Designing an antibody Fv against ribose 5-phosphate isomerase

The target was ribose 5-phosphate isomerase from Clostridium: MVKVDGMYKNDYVKVLSIICRYYGTNENQFYELLKNKEKKFLLLLILKNNNILDNYELINMLGIGSFKKMKSNIKTAEEKFLINSYFRKEYVELEENIKKQID

The starting Fv (each chain numbered sequentially, with H: marking heavy, L: light and no prefix the target): VH: EVQLVQSGAEVKKPGASVKVSCKASGYSFESYYMHWVRQAPGQGLEWIGYILPWYGITRYARKFQGRVTMTADTSTSTVYMELSSLRSEDTAVYYCARSEYFRAGALDYWGQGTLVTVSS VL: DVQVTQSPSSLSASVGDRVTITCRSSQSLLSFLGINFLSWYLHKPGKAPQLLIYEASKRASGVPDRFSGSGSGTDFTLTISSLQPEDFATYYCQQDYDKPYTFGQGTKVEIK

Structure prediction before any mutation:
């Protein structure tokens, strides 16, 4: 898919499907996965770094209903990436899978 | 009160570029989308794209991809739309319009419009 | 791209009339969250467009309750229950289900 104007609608669906395959989940199991706070921050960081934070329906599904809460949660996710080696390793593996399949 | 004030009318020759500004006031600029929509004479409304100023996220209609650039200056609460390689069919009134983050396609406030005329 | 088509293209009406305008989408505008991504605008010459209805049926702030929206999926309706002198304008539906966002061709509501 072309990256010139950010992500097309289909690109965020591809990102979600890659994440589901990484965790071995279907769509219903994916929603259960999002109840895990660490996975929620991981997904949020993926959305930020893949330039799809304008997908407000997905942000709303993460339980983020205000712009202020979104900024706070992104900051927390970035801090976790810097401090927590398990979080960082998981993020890097997912991001490499996304980059390989979208590029 | 929410206000969107656009720059004045422009007359351009084919092949030139135009840069239209939209200054916002009365709300938290960073957290709202700013769209550009145009209306050519005798035609309906056409969506060009938007910018979300927070991270500078832009989405452009495919028709304009490669010719349009939208930027935001948070310090002045101003959005710019630059359209290059102008043709006569780009003659239109260009509107900026905002939307809330969680209702991106509901354009609740509009600027007054900027007439751009492209003629030789 | 998602296309939206309005009907009629124009109509003539008197003050006090009930007016209906339809909008049909080339694909469903209903999201997985149960939201219909369809808005209605009013546009008068020399003025900026004005949002009337969003999410198919929700009235924008300051819009009189004579304006109502209904429908779901592919078929939507704007109703003006009792037309007022200030309502003579062109009306547009617009989808925001998928980019590029697209507008209908417009419906011009004229006096008599």
């Amino acid at each position: 898919m072309v990256k010139v104007d950010g992500m097309y609608k289909n690109d965020y669906v591809k990102v979600l499907s890659i994440i589901c395959r990484y965790y071995g989940t279907n769509e219903n199991q994916f929603y259960e996965l999002l109840k895990n706070k660490e996975k929620k921050f991981l997904l949020l960081l993926i959305l930020k770094n893949n330039n799809i934070l304008d997908n407000y329906e997905l942000i709303n599904m993460l339980g983020i209903g205000s712009f202020k809460k979104m900024k706070s949660n992104i900051k927390t996710a970035e801090e976790k990436f810097l401090i927590n080696s398990y979080f960082r390793k998981e993020y890097v593996e997912l991001e490499e899978n996304i980059k390989k399949q979208i590029d | 009160e929410v206000q969107l004030v656009q720059s004045g009318a422009e007359v351009k020759k084919p092949g030139a570029s135009v840069k239209v500004s939209c200054k916002a006031s009365g709300y938290s600029f960073e957290s709202y989308y700013m769209h550009w929509v145009r209306q050519a004479p005798g035609q309906g409304l056409e969506w060009i794209g938007y910018i979300l100023p927070w991270y500078g996220i832009t989405r452009y209609a495919r028709k304009f991809q490669g010719r349009v650039t939208m930027t935001a200056d948070t310090s002045t609460s101003t959005v710019y739309m630059e359209l290059s390689s102008l043709r006569s069919e780009d003659t239109a009134v260009y509107y900026c319009a905002r939307s809330e983050y969680f209702r991106a396609g509901a354009l609740d406030y509009w600027g007054q419009g900027t007439l751009v005329t492209v003629s030789s | 791209d998602v296309q939206v088509t309005q009907s009629p293209s124009s109509l003539s009406a008197s003050v006090g009339d009930r007016v209906t305008i339809t909008c049909r989408s080339s694909q469903s505008l209903l999201s997985f969250l149960g939201i219909n991504f369809l808005s209605w605008y009013l546009h008068k010459p020399g003025k900026a467009p004005q949002l009337l209805i969003y999410e198919a049926s929700k009235r924008a702030s300051g819009v009189p309750d004579r304006f109502s929206g209904s429908g779901s999926g592919t078929d939507f309706t704007l109703t003006i229950s009792s037309l007022q002198p200030e309502d003579f304008a062109t009306y547009y539906c617009q989808q925001d289900y998928d980019k590029p966002y697209t507008f209908g061709q417009g419906t011009k509501v004229e006096i008599k």

All structures and effects on binding described here were computed, not measured.

1. H:E30→D/H:A104→L gave a large predicted loss against the start. In CDR-H1, H:E30 had formed a salt bridge with the target's K71, while H:A104 in CDR-H3 had rested against Y56. Aspartate has less reach than glutamate and leucine needs more room than alanine, so either could have hurt, but the design could not be placed reliably on the target.

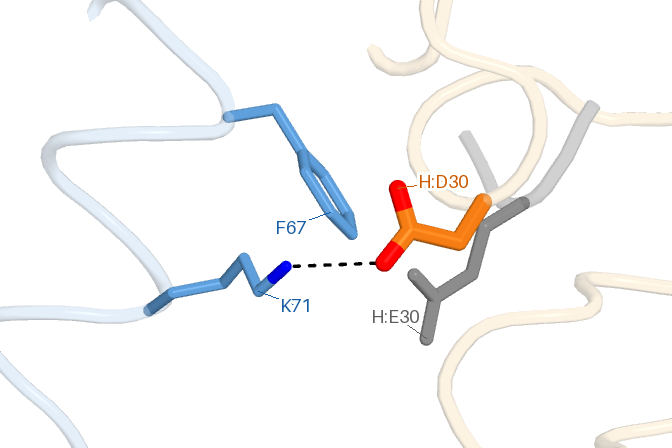
H:E30→D near F67 and K71, with the old side chain gray, the new one orange and target residues blue. These views use one predicted model apiece and draw its polar contacts as dashes; the discussion ignores those that don't recur across predictions.

2. A large predicted loss followed H:R59→T/H:Y101→P. H:R59 in CDR-H2 had paired with the charge of D54 and hydrogen-bonded to the N51 backbone. H:Y101 in CDR-H3 had bonded to the L53 backbone and nestled among L53, Y56, I59 and M70. No dependable binding geometry emerged, and the swaps' effects could not be separated.

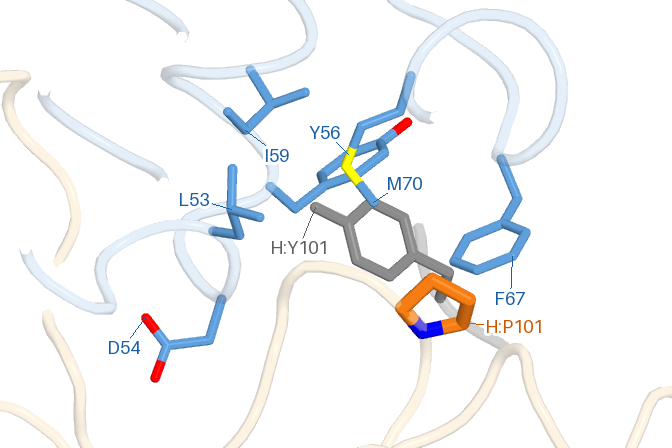
H:Y101→P beside the target's L53, Y56, I59 and M70.

3. With H:Y50→R/H:A104→I, the predicted loss was again large. H:Y50 in CDR-H2 had leaned on D54 and hydrogen-bonded to it. Arginine can pair with aspartate, but its length may not have suited this spot, or isoleucine may have crowded Y56. The modelled complex was too uncertain to tell.

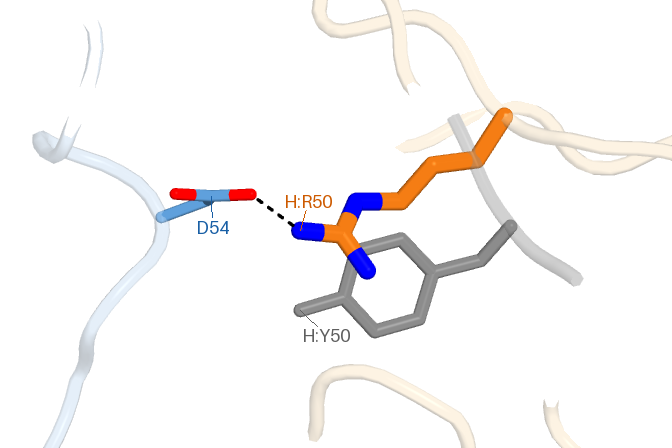
H:Y50→R next to the target's D54.

4. H:Y101→P/L:F37→L produced a large predicted loss, with no trustworthy placement. The swaps removed the H:Y101 ring and a CDR-L1 ring that had lain against E57. Proline, shared with design 2, was a plausible cause, since it cannot replace tyrosine's hydrogen bond and constrains the loop, but it was never tested alone.

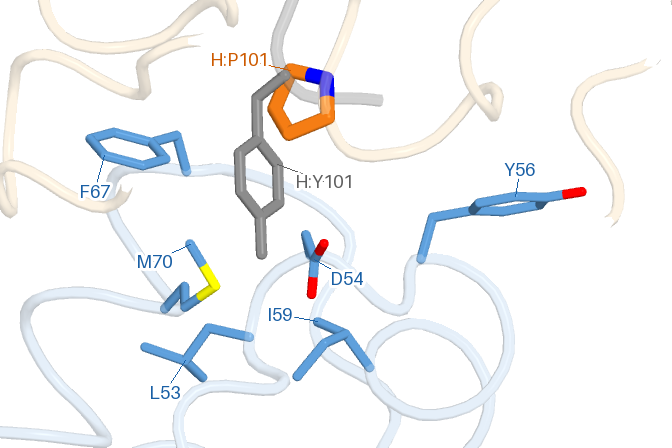
H:Y101→P with target residues including L53, D54 and F67.

5. H:S31→E brought a predicted gain and became the best design so far. Both the old and new CDR-H1 side chains lay against F67, and elsewhere L:D98 lost contact with K9. These contacts did not explain the gain, although an added negative charge near K71 may have helped.

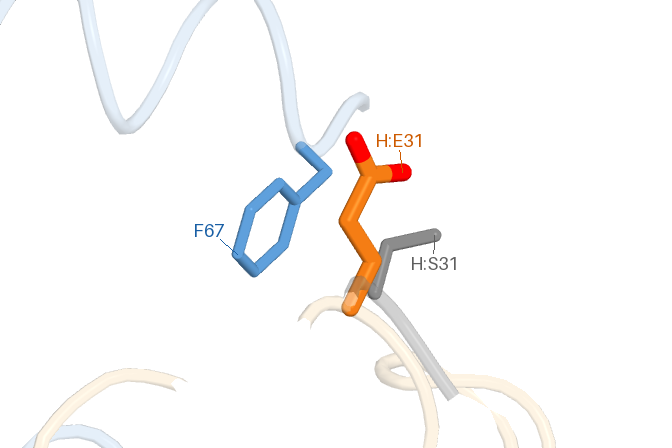
H:S31→E alongside the target's F67.

6. Adding L:F37→V/L:D96→G yielded a further predicted gain, and both swaps were carried forward. L:F37 had pressed against Y56 and E57, whereas valine only grazed Y56. In CDR-L3, glycine gave up the aspartate's faint touch on Y56, and in CDR-L1, L:L33 picked up N60. Less bulk, or less negative charge near E57, may have let the loops settle better.

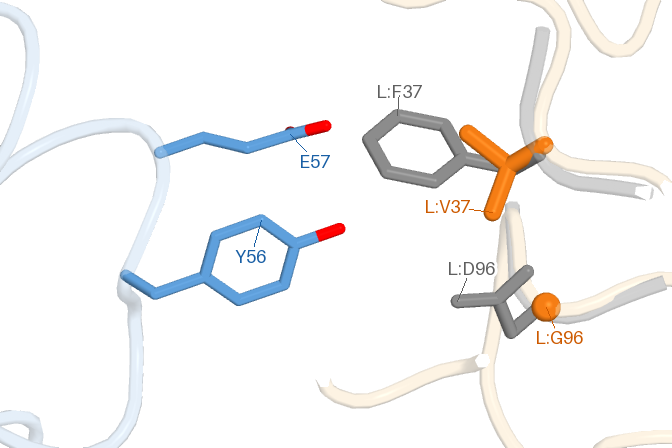
L:F37→V/L:D96→G near the target's Y56 and E57.

7. H:F102→M/L:L33→Y left predicted binding about level and was not kept. In CDR-H3, methionine held the phenylalanine's contacts with I59, N60 and G65, but traded I64 and S66 for Y56. The new tyrosine left E57 for M61, hydrogen-bonding to its backbone. The contacts won and lost may have cancelled out.

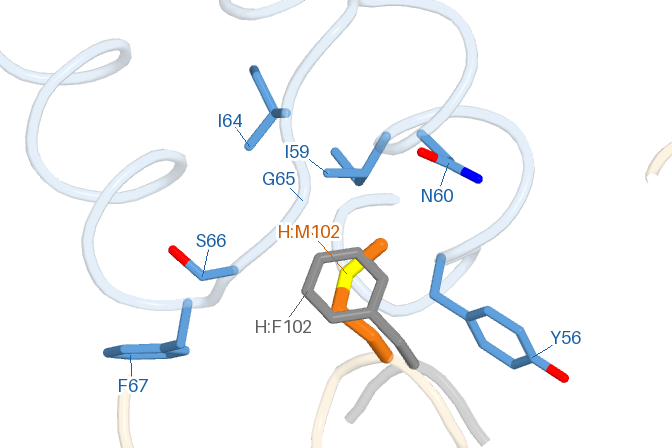
H:F102→M among target residues including Y56, I59, N60 and G65.

8. H:W54→F/H:R59→T made little predicted difference, so the best design so far stood. The smaller CDR-H2 ring kept F67 and K71 but released L53, M70 and I74, while the K71 salt bridge passed from H:E30 to H:E31. Threonine touched Y8 and hydrogen-bonded to D54, and L:K99 took over the salt bridge to D54, perhaps covering for the missing arginine.

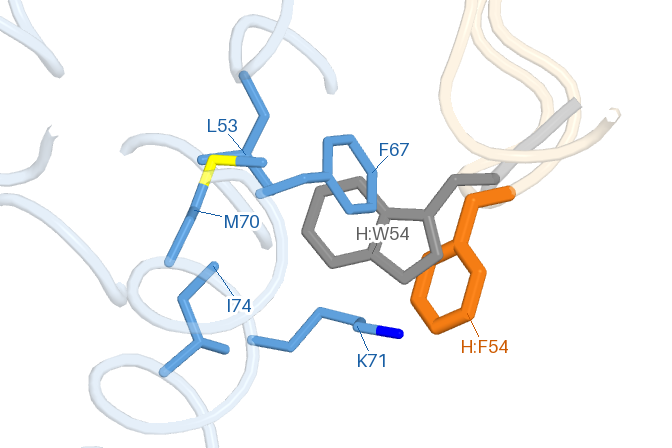
H:W54→F with the target's L53, F67, M70, K71 and I74.

9. The prediction barely moved for H:R103→W, which was set aside. This CDR-H3 arginine had only brushed Y56, and tryptophan found no lasting contact. Despite some shifts elsewhere, the position appeared to contribute little directly.

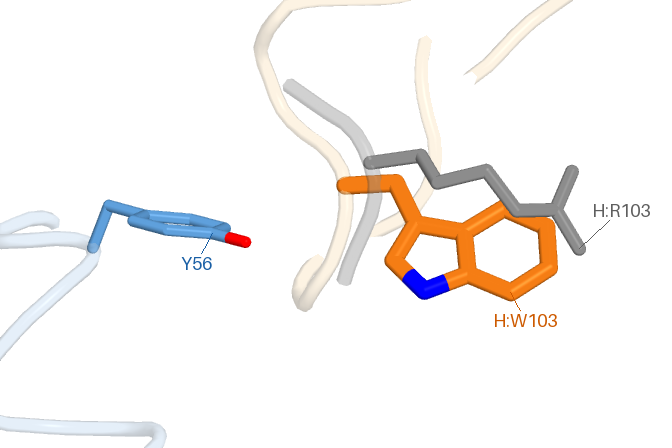
H:R103→W near the target's Y56.

10. H:Y33→F/H:Y101→I caused a large predicted loss. In CDR-H1, phenylalanine still met D54 but lacked the tyrosine's hydrogen bond to its backbone. Isoleucine kept only M70, losing Y56, I59, F67 and the bond to the L53 backbone. Tyrosine offers both a broad ring and a hydroxyl, a combination that probably mattered at one or both sites.

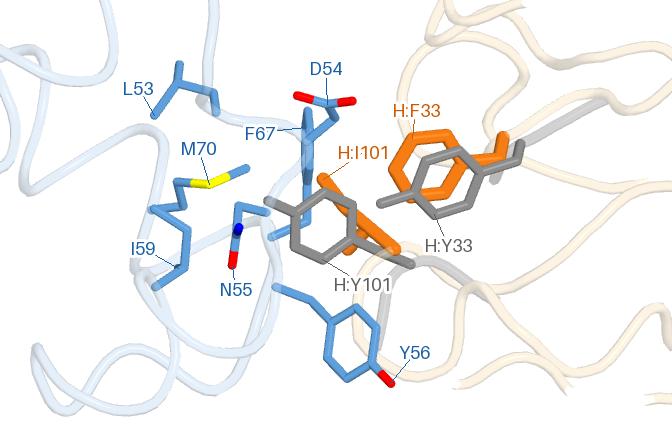
H:Y33→F/H:Y101→I around the target's L53, D54, Y56 and M70.

11. For H:E31→T/H:Y101→F, the result was a predicted loss. Threonine stayed against F67, but neighboring H:E30 lost its salt bridge to K71. Phenylalanine preserved much of the tyrosine's packing without its hydrogen bond to L53. Either the missing charge or the missing hydroxyl could have been responsible.

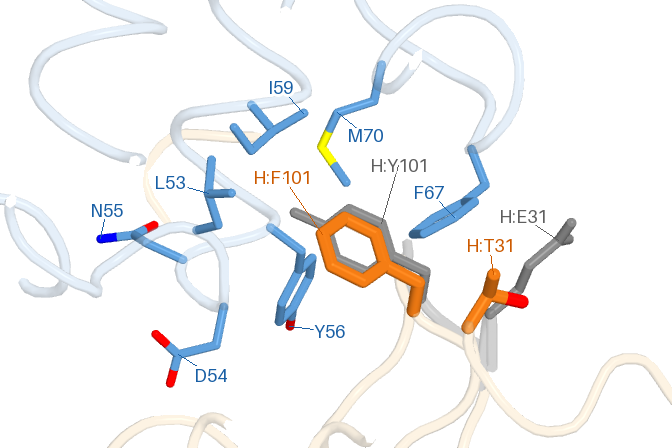
H:E31→T/H:Y101→F with the target's L53, Y56, F67 and M70.

12. On its own, H:F102→Q led to a predicted loss. The ring had covered I59, N60, I64, G65 and S66, whereas glutamine touched Y56 and hydrogen-bonded to the G65 backbone. H:A104 also came away from Y56. The new polar bond apparently could not repay the loss of broad packing.

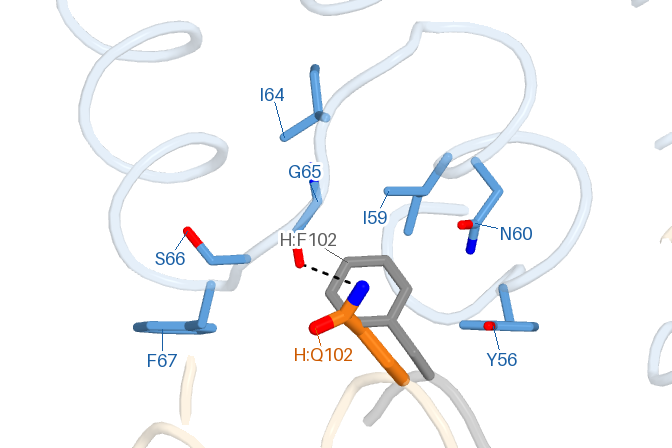
H:F102→Q beside the target's Y56, I59, I64 and G65.

13. A large predicted loss came from H:I57→W. This CDR-H2 isoleucine had fitted against N51, L53 and D54, but tryptophan reached only L53. Nearby, H:L52 lost D54, and both H:W54 and H:Y55 lost L53, suggesting that the bulky ring propped the loop away from the target.

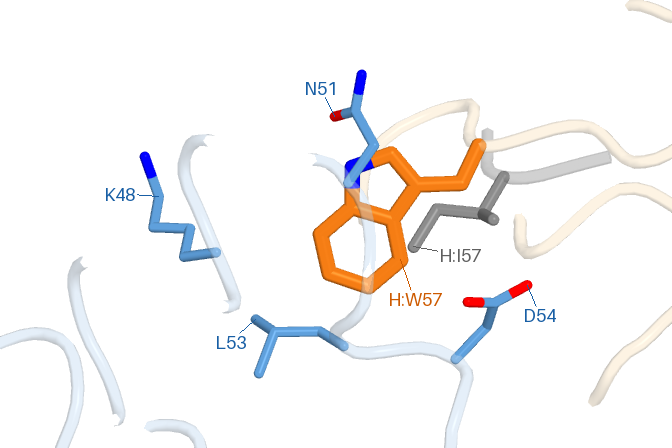
H:I57→W near the target's K48, N51, L53 and D54.

14. H:W54→F/L:F32→T delivered a predicted gain and became the best design so far. As in design 8, phenylalanine kept F67 and K71, and H:E31 took over the K71 salt bridge. H:Y55 gained F67 and M70. In CDR-L1, L:F32 had lain against Y12, E57 and M61, while threonine merely skimmed E57 and M61. The difference from design 8 could reflect this threonine or the retained H:R59, so neither swap earned sole credit.

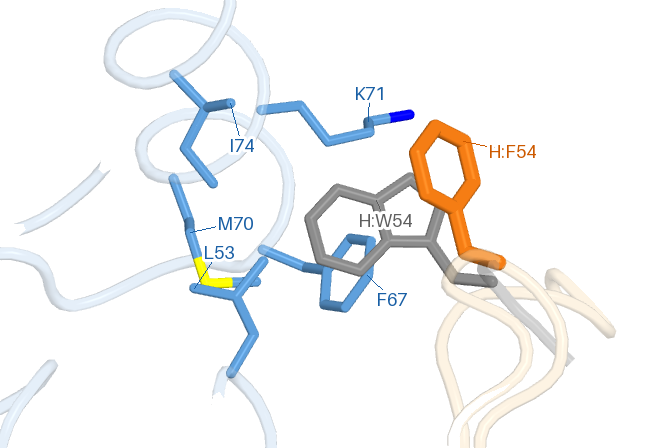
H:W54→F among target residues including F67, M70 and K71.

15. H:I57→F/H:F102→Y resulted in a large predicted loss, with no reliable bound arrangement. A ring at H:57 may have crowded the N51, L53 and D54 patch, as tryptophan seemed to. The added hydroxyl at H:102 might also have disturbed packing around I59 and I64.

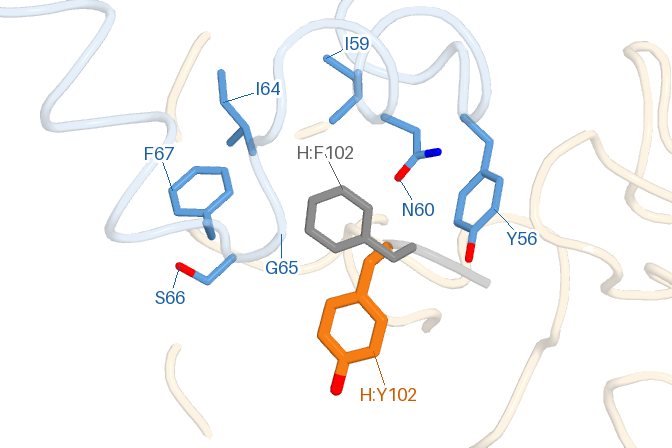
H:F102→Y with the target's I59, N60, I64 and S66.

16. The swap H:E31→F registered a predicted loss. Phenylalanine still touched F67 but could not form the salt bridge to K71. The Fv also shifted on the target, and H:Y33 lost its hydrogen bond to D54. Charge thus seemed more useful here than extra hydrophobic surface.

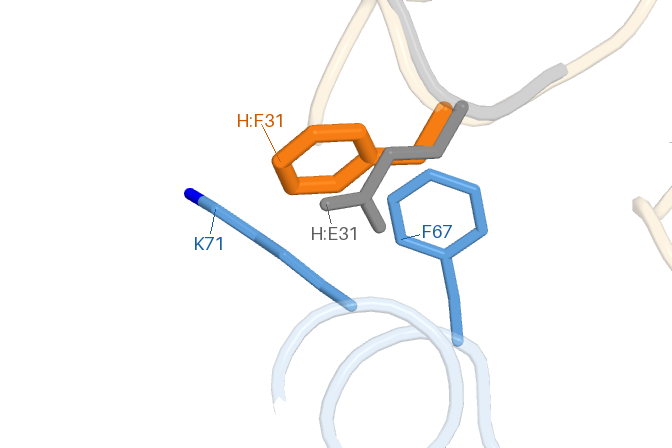
H:E31→F next to the target's F67 and K71.

17. Predicted binding was essentially unchanged by H:G105→Y, and the swap was dropped. The CDR-H3 glycine had made no stable contact, while tyrosine reached Y56. However, H:Y101 lost Y56 and H:Y33 lost its bond to D54, even as H:F102 gained a backbone hydrogen bond to N60. The ring seemed mainly to redistribute contacts.

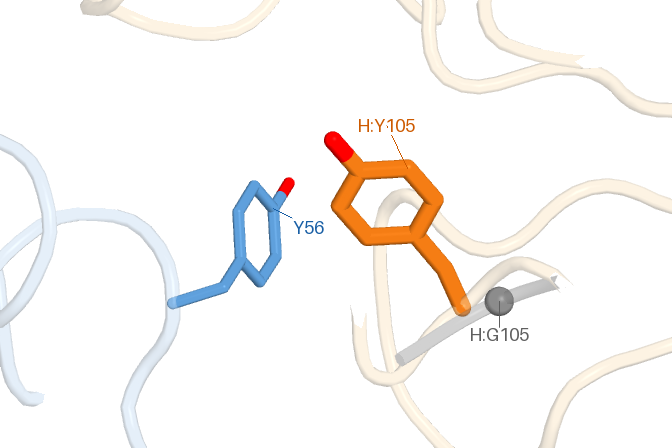
H:G105→Y alongside the target's Y56.

18. H:F54→Y was about neutral in the prediction, so phenylalanine stayed. Both rings rested on F67 and K71, and the extra hydroxyl made no hydrogen bond to the target, which may explain why it mattered so little.

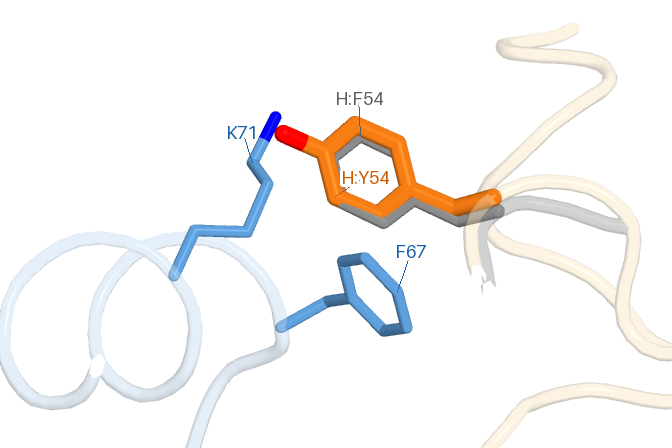
H:F54→Y beside the target's F67 and K71.

The best design overall was design 14, a large predicted gain over the start, carrying H:S31→E/H:W54→F/L:F32→T/L:F37→V/L:D96→G: VH: EVQLVQSGAEVKKPGASVKVSCKASGYSFEEYYMHWVRQAPGQGLEWIGYILPFYGITRYARKFQGRVTMTADTSTSTVYMELSSLRSEDTAVYYCARSEYFRAGALDYWGQGTLVTVSS VL: DVQVTQSPSSLSASVGDRVTITCRSSQSLLSTLGINVLSWYLHKPGKAPQLLIYEASKRASGVPDRFSGSGSGTDFTLTISSLQPEDFATYYCQQGYDKPYTFGQGTKVEIK

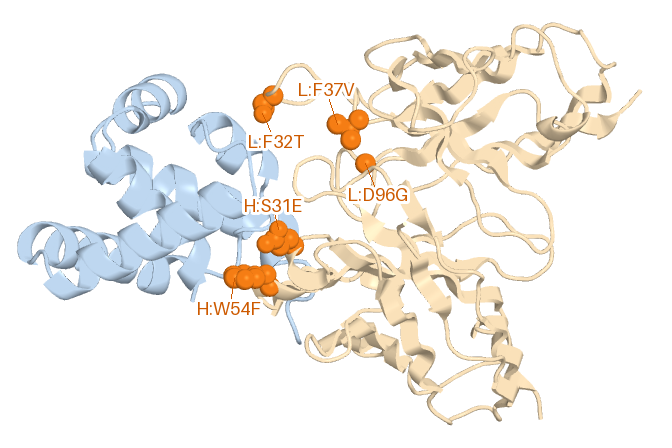
The final complex, with the target pale blue, the binder pale orange and side chains that differ from the start as orange spheres.

Against this target, the predictions favored an interface carried mostly by the heavy chain. Around D54, they favored hydrogen-bonding tyrosines at H:33 and H:50, a compact isoleucine at H:57 and a positive partner, supplied by H:R59 in the best design. The surface around Y56, I59 and M70 suited tyrosine at H:101, which also bonded to the L53 backbone, with phenylalanine beside it at H:102. Near F67 and K71, the preference was for glutamate at H:31 and an aromatic ring at H:54, where phenylalanine and tyrosine served about equally. Smaller residues at L:32, L:37 and L:96 accompanied predicted gains, though none was tested alone.

The predictions argued against a bulky ring at H:57, glutamine at H:102 and removing the charge at H:31. Every design that replaced H:Y101 or enlarged H:A104 also showed a predicted loss, always alongside another swap, so keeping that tyrosine and that small alanine was the safer choice.